Client: A phenylalanine on a strand of the target meets both helices of the starting minibinder. The target is the bacterial co-chaperonin GroES.

Target sequence: MAKSDKTRLSQIQPAAGYLFIEPDDQPTQTSSGIYLPDSAKGDKPQEGKVLAVGDDDVTDSGAKKKAPAKKNDKVIYKKWGGNEVKIDNKEYLFVKFEDILAVIS

Starting binder: GARARIRRDERKFDAFTKMRANALAMLAEAGGDDKDIKELIRYSERQLAMNARIVARKRVELAALIAAGGDPDAQ

This is the structural model for those sequences.
Amino acid sequence: MAKSDKTRLSQIQPAAGYLFIEPDDQPTQTSSGIYLPDSAKGDKPQEGKVLAVGDDDVTDSGAKKKAPAKKNDKVIYKKWGGNEVKIDNKEYLFVKFEDILAVIS
Amino acid sequence: GARARIRRDERKFDAFTKMRANALAMLAEAGGDDKDIKELIRYSERQLAMNARIVARKRVELAALIAAGGDPDAQ
């Protein structure tokens, strides 16, 4: 809406085929000083809120692949390294449409 | 097919070019001195560089496929 707000997040436009995600920042017991073993990281899906949706992706056949979620949906997604960005000391993610595992709301 | 996958990667390059352009506009609005927006620009530049390398590699692989008598459009 208004450009004068804390507008950096609202102005970010993901590349086509990507979602911009705010990860659930609720601390897990993994941050409690006793870090969960690496084997436990695969037991918890990553959750986050969709902040922005990129344009439709285009398949090899020219068909459009629509985003699996919309702005403000809560999603479960597969996390990849290298797609993190830090904004205002908080980590956000660019997640491909294909890496969304579920839409919760 | 192999040719279509290269075209898809070229479209991703264009998509990240647009993302970078938007981030540059955000940086200009912030007065050119915002480390978080600069990180966003660097992210988009890493994606562009990675896609260029992937396209270059896949073009070599496509040429080899064609030379071996393969069908780059097989589907």
């Amino acid at each position: 809406m208004a450009k004068s707000d804390k507008t950096r997040l609202s102005q970010i436009q993901p590349a086509a085929g990507y979602l911009f995600i705010e990860p659930d920042d609720q601390p897990t017991q993994t941050s409690s000083g006793i870090y969960l073993p690496d084997s436990a990281k695969g037991d918890k899906p990553q959750e986050g809120k969709v902040l922005a949706v990129g344009d439709d992706d285009v398949t090899d056949s020219g068909a459009k692949k629509k985003a699996p979620a919309k702005k403000n949906d809560k999603v479960i997604y597969k996390k990849w390294g290298g797609n993190e960005v830090k904004i205002d000391n908080k980590e956000y993610l660019f997640v491909k449409f294909e890496d969304i595992l579920a839409v919760i709301s | 097919g192999a040719r279509a996958r290269i075209r898809r990667d070229e479209r991703k390059f264009d998509a990240f070019t647009k993302m970078r352009a938007n981030a540059l506009a955000m940086l200009a609005e912030a007065g050119g001195d915002d480390k978080d927006i600069k990180e966003l620009i660097r992210y988009s530049e890493r994606q562009l560089a990675m896609n260029a390398r992937i396209v270059a590699r896949k073009r070599v692989e496509l040429a080899a496929l064609i030379a071996a008598g393969g069908d780059p459009d097989a589907q």

Consultant: All the structures and outcomes here come from a structure prediction model, not from measurement, and real binding may differ. Each variant is compared with its parent, the best design so far.

Client: How does binder Arg8 to Asn with Asn22 to Tyr rank against the parent?

Consultant: Far below it in predicted binding. Binder Arg8 forms a salt bridge with target Asp60, and Asn22 rests against target Gln13. The variant cannot be placed reliably, so the lost charge, the bulky ring or both could be responsible.

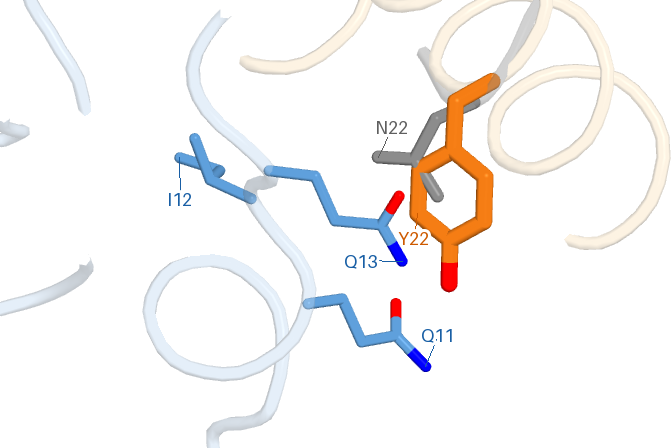
Asn22 to Tyr overlaid on the parent's pose, with the old side chain gray, the new one orange and target Gln11, Ile12 and Gln13 blue. Each close-up shows one of several predicted models, with close polar atoms joined by dashes; a bond that most other predictions lack is treated as absent in the text.

Client: What is the verdict on Arg5 to Lys with Asp36 to Ala?

Consultant: Beneficial, as modelled, and both carry forward. Ala36 still touches target Ile87 but gives up a salt bridge to target Arg8 and a backbone hydrogen bond to target Asp88. Removing a negative charge beside Asp88 may outweigh those losses. Lys5 makes no lasting contact.

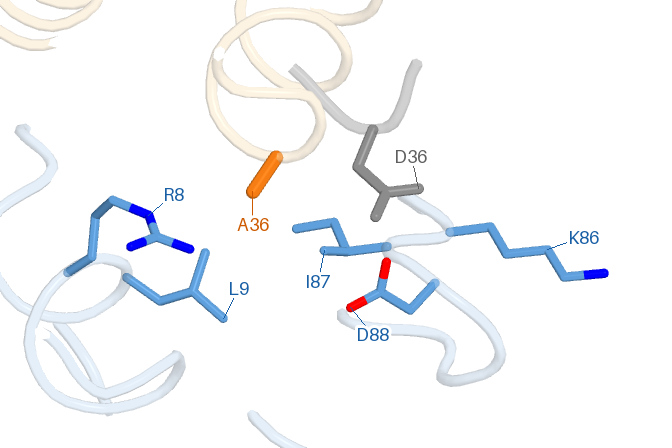
Asp36 to Ala beside target Arg8, Ile87 and Asp88.

Client: Would Arg11 to His, Asp34 to Asn and Leu40 to Arg be preferred?

Consultant: No, the parent is predicted to bind far better. The substitutions remove the charges that pair with target Asp60 and Arg8, and put arginine where leucine meets target Ile12, Phe20 and Phe94. Burying a charge there is probably costly, but no dependable pose emerges.

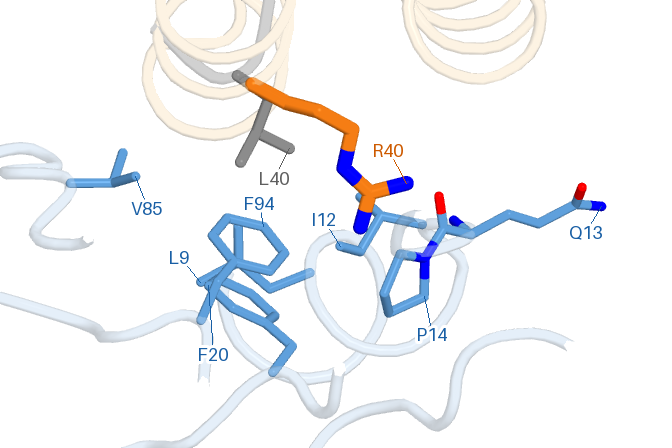
Leu40 to Arg overlaid on the parent's pose, near target Ile12, Phe20 and Phe94.

Client: Where does Lys5 to Arg alone rank?

Consultant: About level in the predictions, so lysine stays. Neither side chain holds a contact with the target, which points to Ala36 as the source of the earlier gain.

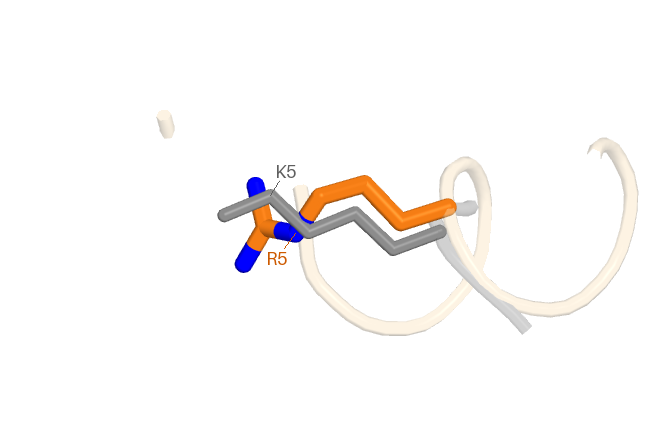
Lys5 to Arg, with no target residue close enough to draw.

Client: Your verdict on Tyr43 to Leu?

Consultant: Highly detrimental to expected binding, with no reliable pose. Tyr43 hydrogen-bonds to target Asn83 and lies against target Val85 and Phe94. Leucine is hydrophobic too, but lacks the hydroxyl and long, flat ring that seem to suit this partly polar spot.

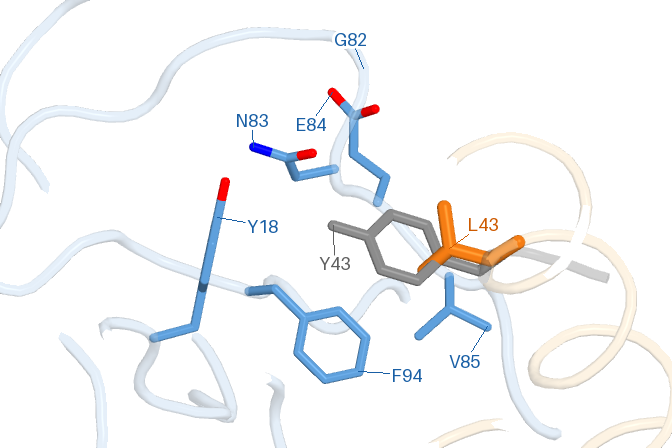
Tyr43 to Leu beside target Asn83, Val85 and Phe94.

Client: Would Leu40 to Ile be preferred over the parent?

Consultant: Yes, it is predicted to bind better and becomes the parent. Both isomers touch target Ile12, Phe20 and Phe94, so branching nearer the backbone may simply fit better. Binder Ile37 also gains contact with target Ile12, though Asn22 loses a backbone hydrogen bond to target Gln13.

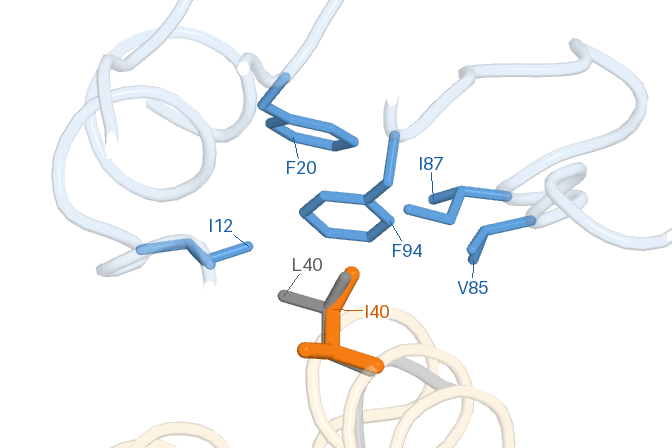
Leu40 to Ile among target Ile12, Phe20 and Phe94.

Client: How does Met26 to Trp with Asp34 to Phe rank?

Consultant: Far below the parent, as computed. Met26 lies against target Gln11 and Ile12, while Asp34 pairs with target Arg8. The large rings may crowd this edge, and the charge pairing is forfeited, but the variant's placement is too uncertain to tell which matters.

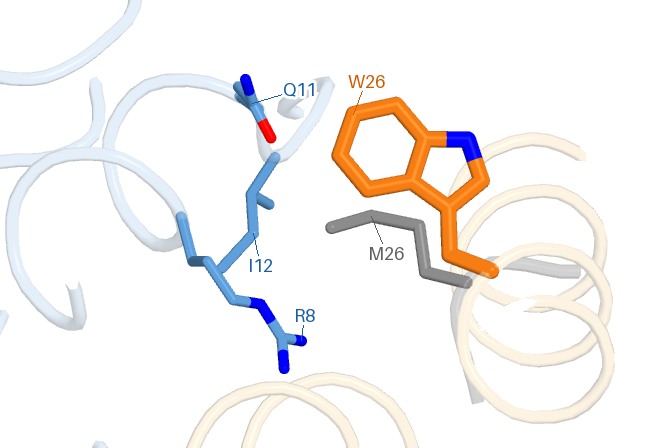
Met26 to Trp overlaid on the parent's pose, near target Arg8, Gln11 and Ile12.

Client: What is the verdict on Ala23 to Leu, Ile40 to Leu and Val60 to Ala?

Consultant: Neutral in the model, so the parent stays. Leu23 newly reaches target Ile12, Leu40 adds target Val85 and Ile87, and binder position 60 stays out of contact. The packing from Leu23 may offset the return to the less favored Leu40.

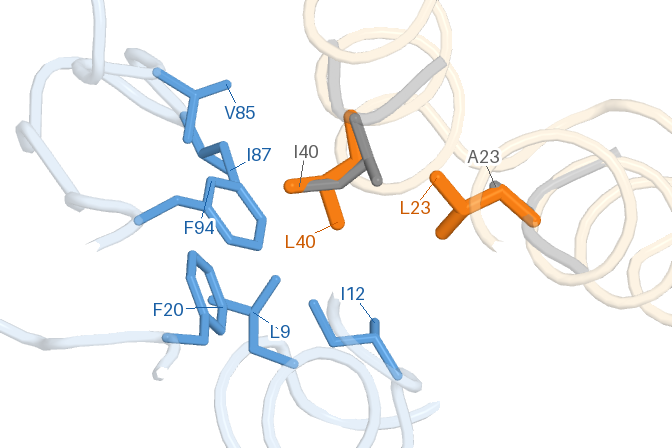
Ile40 to Leu and Ala23 to Leu near target Ile12, Val85 and Phe94.

Client: Would Lys5 to Arg, Ile6 to Val and Asp9 to Tyr be preferred?

Consultant: Yes, predicted binding improves, and all three carry forward. None touches the target steadily, before or after. Binder Arg11 gains a hydrogen bond to the backbone of target Thr59, but the contacts do not reveal why, or which substitution helps.

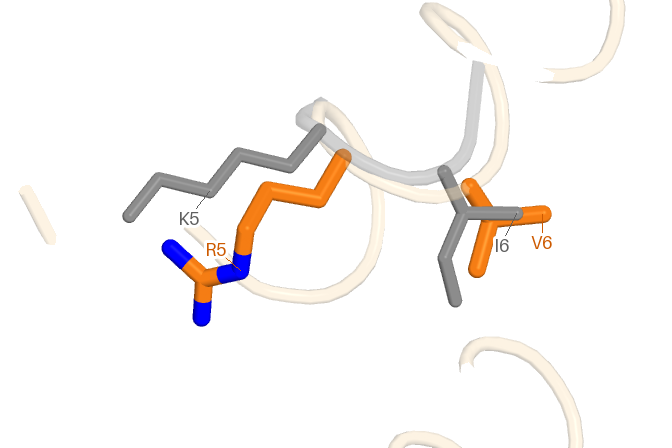
Lys5 to Arg and Ile6 to Val, with no target residue close enough to draw.

Client: Where does Met26 to Gln with Ile40 to Trp rank?

Consultant: Far below the parent in modelled binding, without a trustworthy pose. Both original residues touch target Ile12. Glutamine is more polar than methionine, and tryptophan may be too large for the space beside target Phe20 and Phe94.

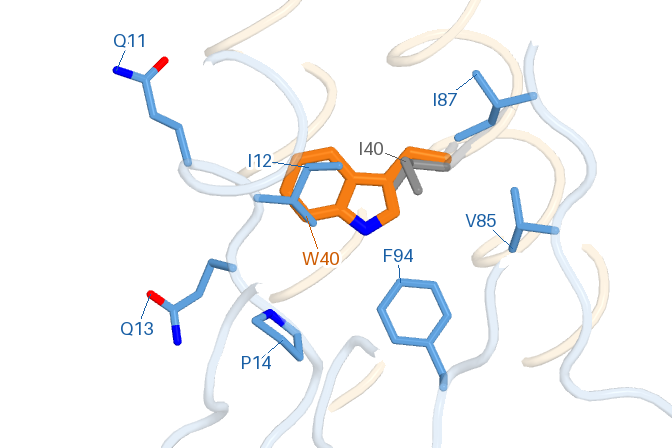
Ile40 to Trp overlaid on the parent's pose, near target Ile12, Val85 and Phe94.

Client: Your verdict on Arg11 to Gln?

Consultant: Detrimental, by prediction. Binder Arg11 forms a salt bridge with target Asp60 and hydrogen-bonds to the backbone of target Val58 and Thr59. Glutamine only grazes Val58, presumably lacking the reach and charge for that network.

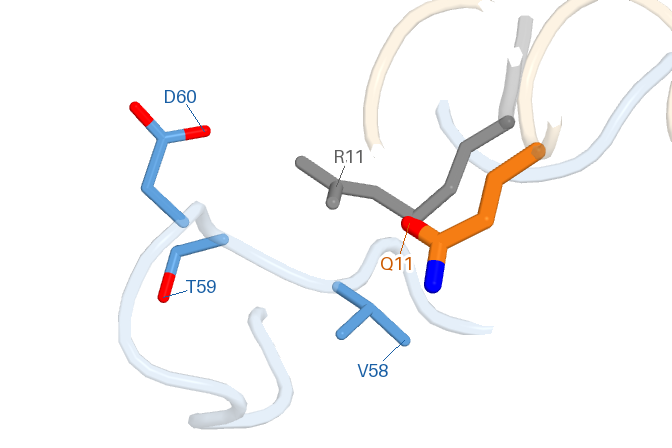
Arg11 to Gln beside target Val58, Thr59 and Asp60.

Client: Would Asp34 to Met, Ile37 to Val and Ile40 to Val be preferred?

Consultant: No, the parent is expected to bind better. Met34 touches target Arg8 but cannot pair with its charge. The shorter valines lose contacts, Val37 with target Ile12 and Val40 with target Phe20. Any of these losses could contribute.

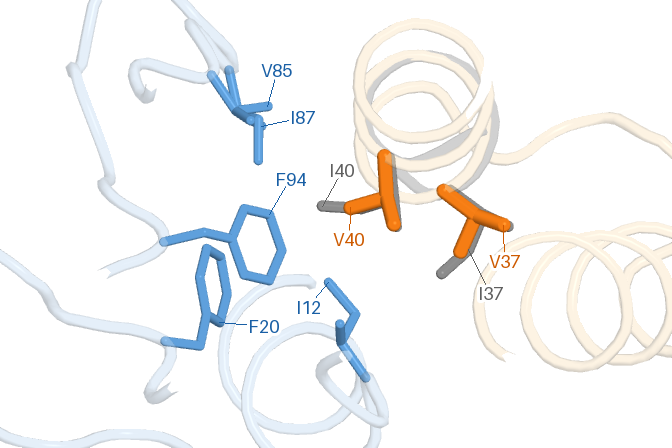
Ile40 to Val and Ile37 to Val near target Ile12, Phe20 and Phe94.

Client: How does Glu39 to Phe with Ile40 to Leu rank?

Consultant: Far below the parent in the predictions, with no settled pose. Glu39 rests on target Ile87, where a rigid ring may fit poorly. Earlier designs dock with Leu40, which casts suspicion on Phe39 or the combination.

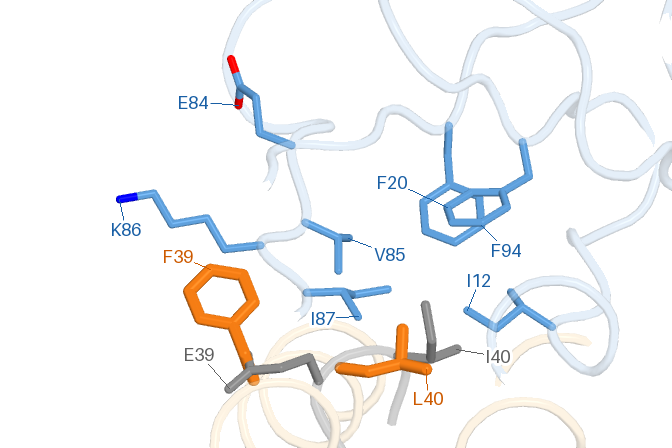
Ile40 to Leu and Glu39 to Phe near target Val85, Lys86, Ile87 and Phe94.

Client: What is the verdict on binder Ala4 to Tyr, Arg8 to Asn and Arg11 to Asn?

Consultant: Detrimental to computed binding. Tyr4 touches target Asp60 as alanine does, Asn8 trades a salt bridge to it for a hydrogen bond, and Asn11 merely brushes target Val58. Losing both positive charges around Asp60 is a plausible cause.

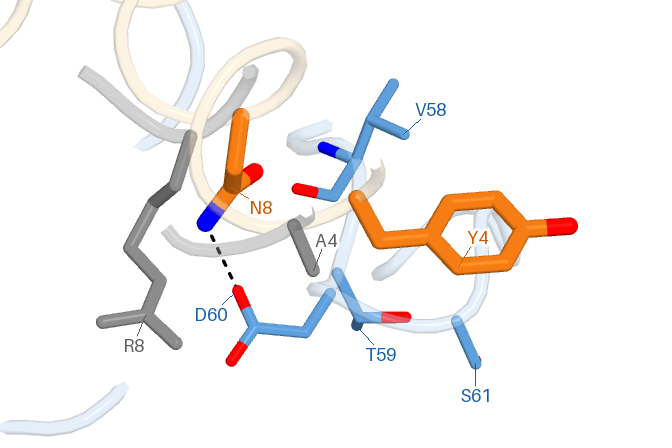
Ala4 to Tyr and binder Arg8 to Asn near target Val58, Thr59 and Asp60.

Client: Would Arg11 to Glu with Glu39 to Ile be preferred?

Consultant: No, the model favors the parent. Glu11 loses arginine's salt bridge and hydrogen bonds, much as glutamine does. Ile39 adds contact with target Val85, but Ile40 loses target Phe20, so the added packing apparently cannot compensate.

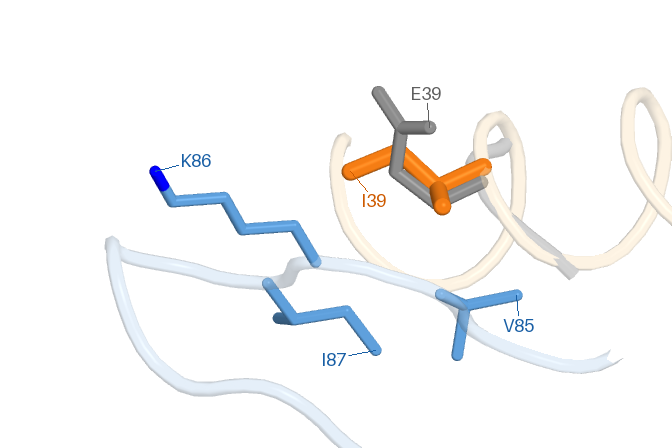
Glu39 to Ile beside target Val85, Lys86 and Ile87.

Client: Where does the variant with Ala36 to Asp, Ile40 to Leu and Val60 to Ala rank?

Consultant: Far below the parent in predicted binding. Asp36 regains its salt bridge with target Arg8 but again sits near the like charge of target Asp88. Leu40 misses target Phe20, and Ala60 makes no steady contact. Undoing two earlier gains together probably explains the drop.

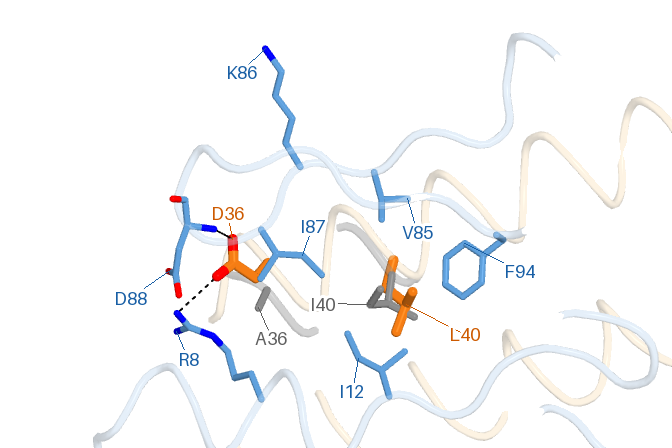
Ala36 to Asp and Ile40 to Leu near target Arg8, Ile12, Asp88 and Phe94.

Client: Your verdict on Met26 to Gln alone?

Consultant: Neutral, as modelled, so methionine stays. Glutamine exchanges packing against target Gln11 and Ile12 for a hydrogen bond to that Gln11's backbone. This tolerance suggests that Trp40 drives the large loss when the two are combined.

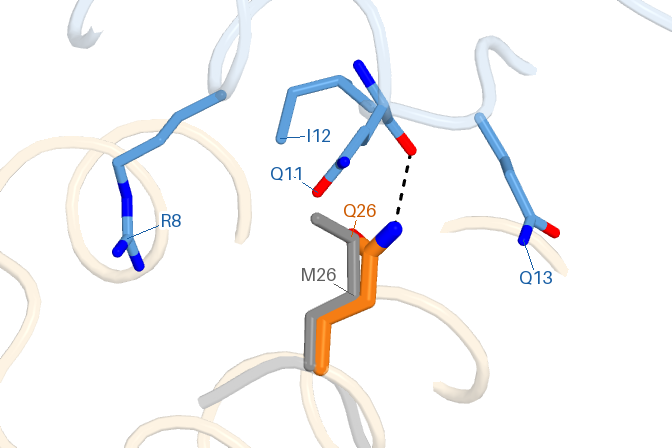
Met26 to Gln beside target Arg8, Gln11, Ile12 and Gln13.

Client: Which design is best overall?

Consultant: The one carrying Ile6 to Val, Asp9 to Tyr, Asp36 to Ala and Leu40 to Ile, with position 5 back at arginine. It is predicted to bind far better than the start.

Final binder: GARARVRRYERKFDAFTKMRANALAMLAEAGGDDKAIKEIIRYSERQLAMNARIVARKRVELAALIAAGGDPDAQ

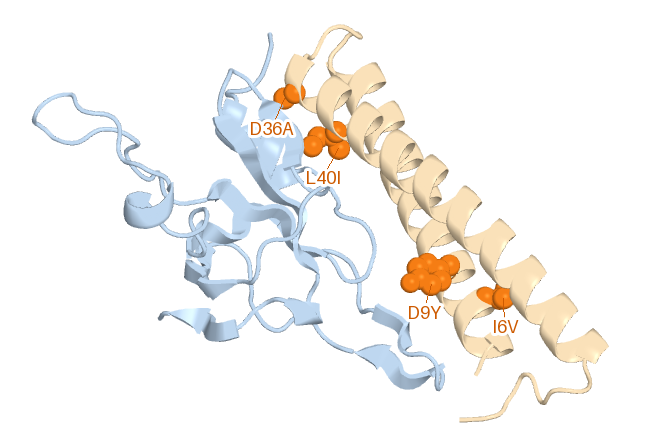
The final complex, with the target pale blue, the binder pale orange and side chains that differ from the start as orange spheres.

Client: So what does this target want from a binder?

Consultant: The predictions favor a closely fitted hydrophobic center. Isoleucine is the best residue tried at binder position 40, against target Ile12, Phe20 and Phe94, with binder Met19 and Ile37 packing nearby. Tyr43 supplies a ring for target Val85 and Phe94 and a hydrogen bond for target Asn83.

At the edges, they favor matched charges. Binder Arg11 has the clearest support, engaging target Asp60 and the neighboring backbone. The salt bridges from binder Arg8 and Asp34 look useful too, though neither residue is changed alone. Position 36 does better small and uncharged, while position 26 accepts methionine or glutamine.

They argue against an acid beside target Asp88, a shorter, neutral or acidic residue at binder position 11, leucine at 43, and probably a charge or large ring at 40.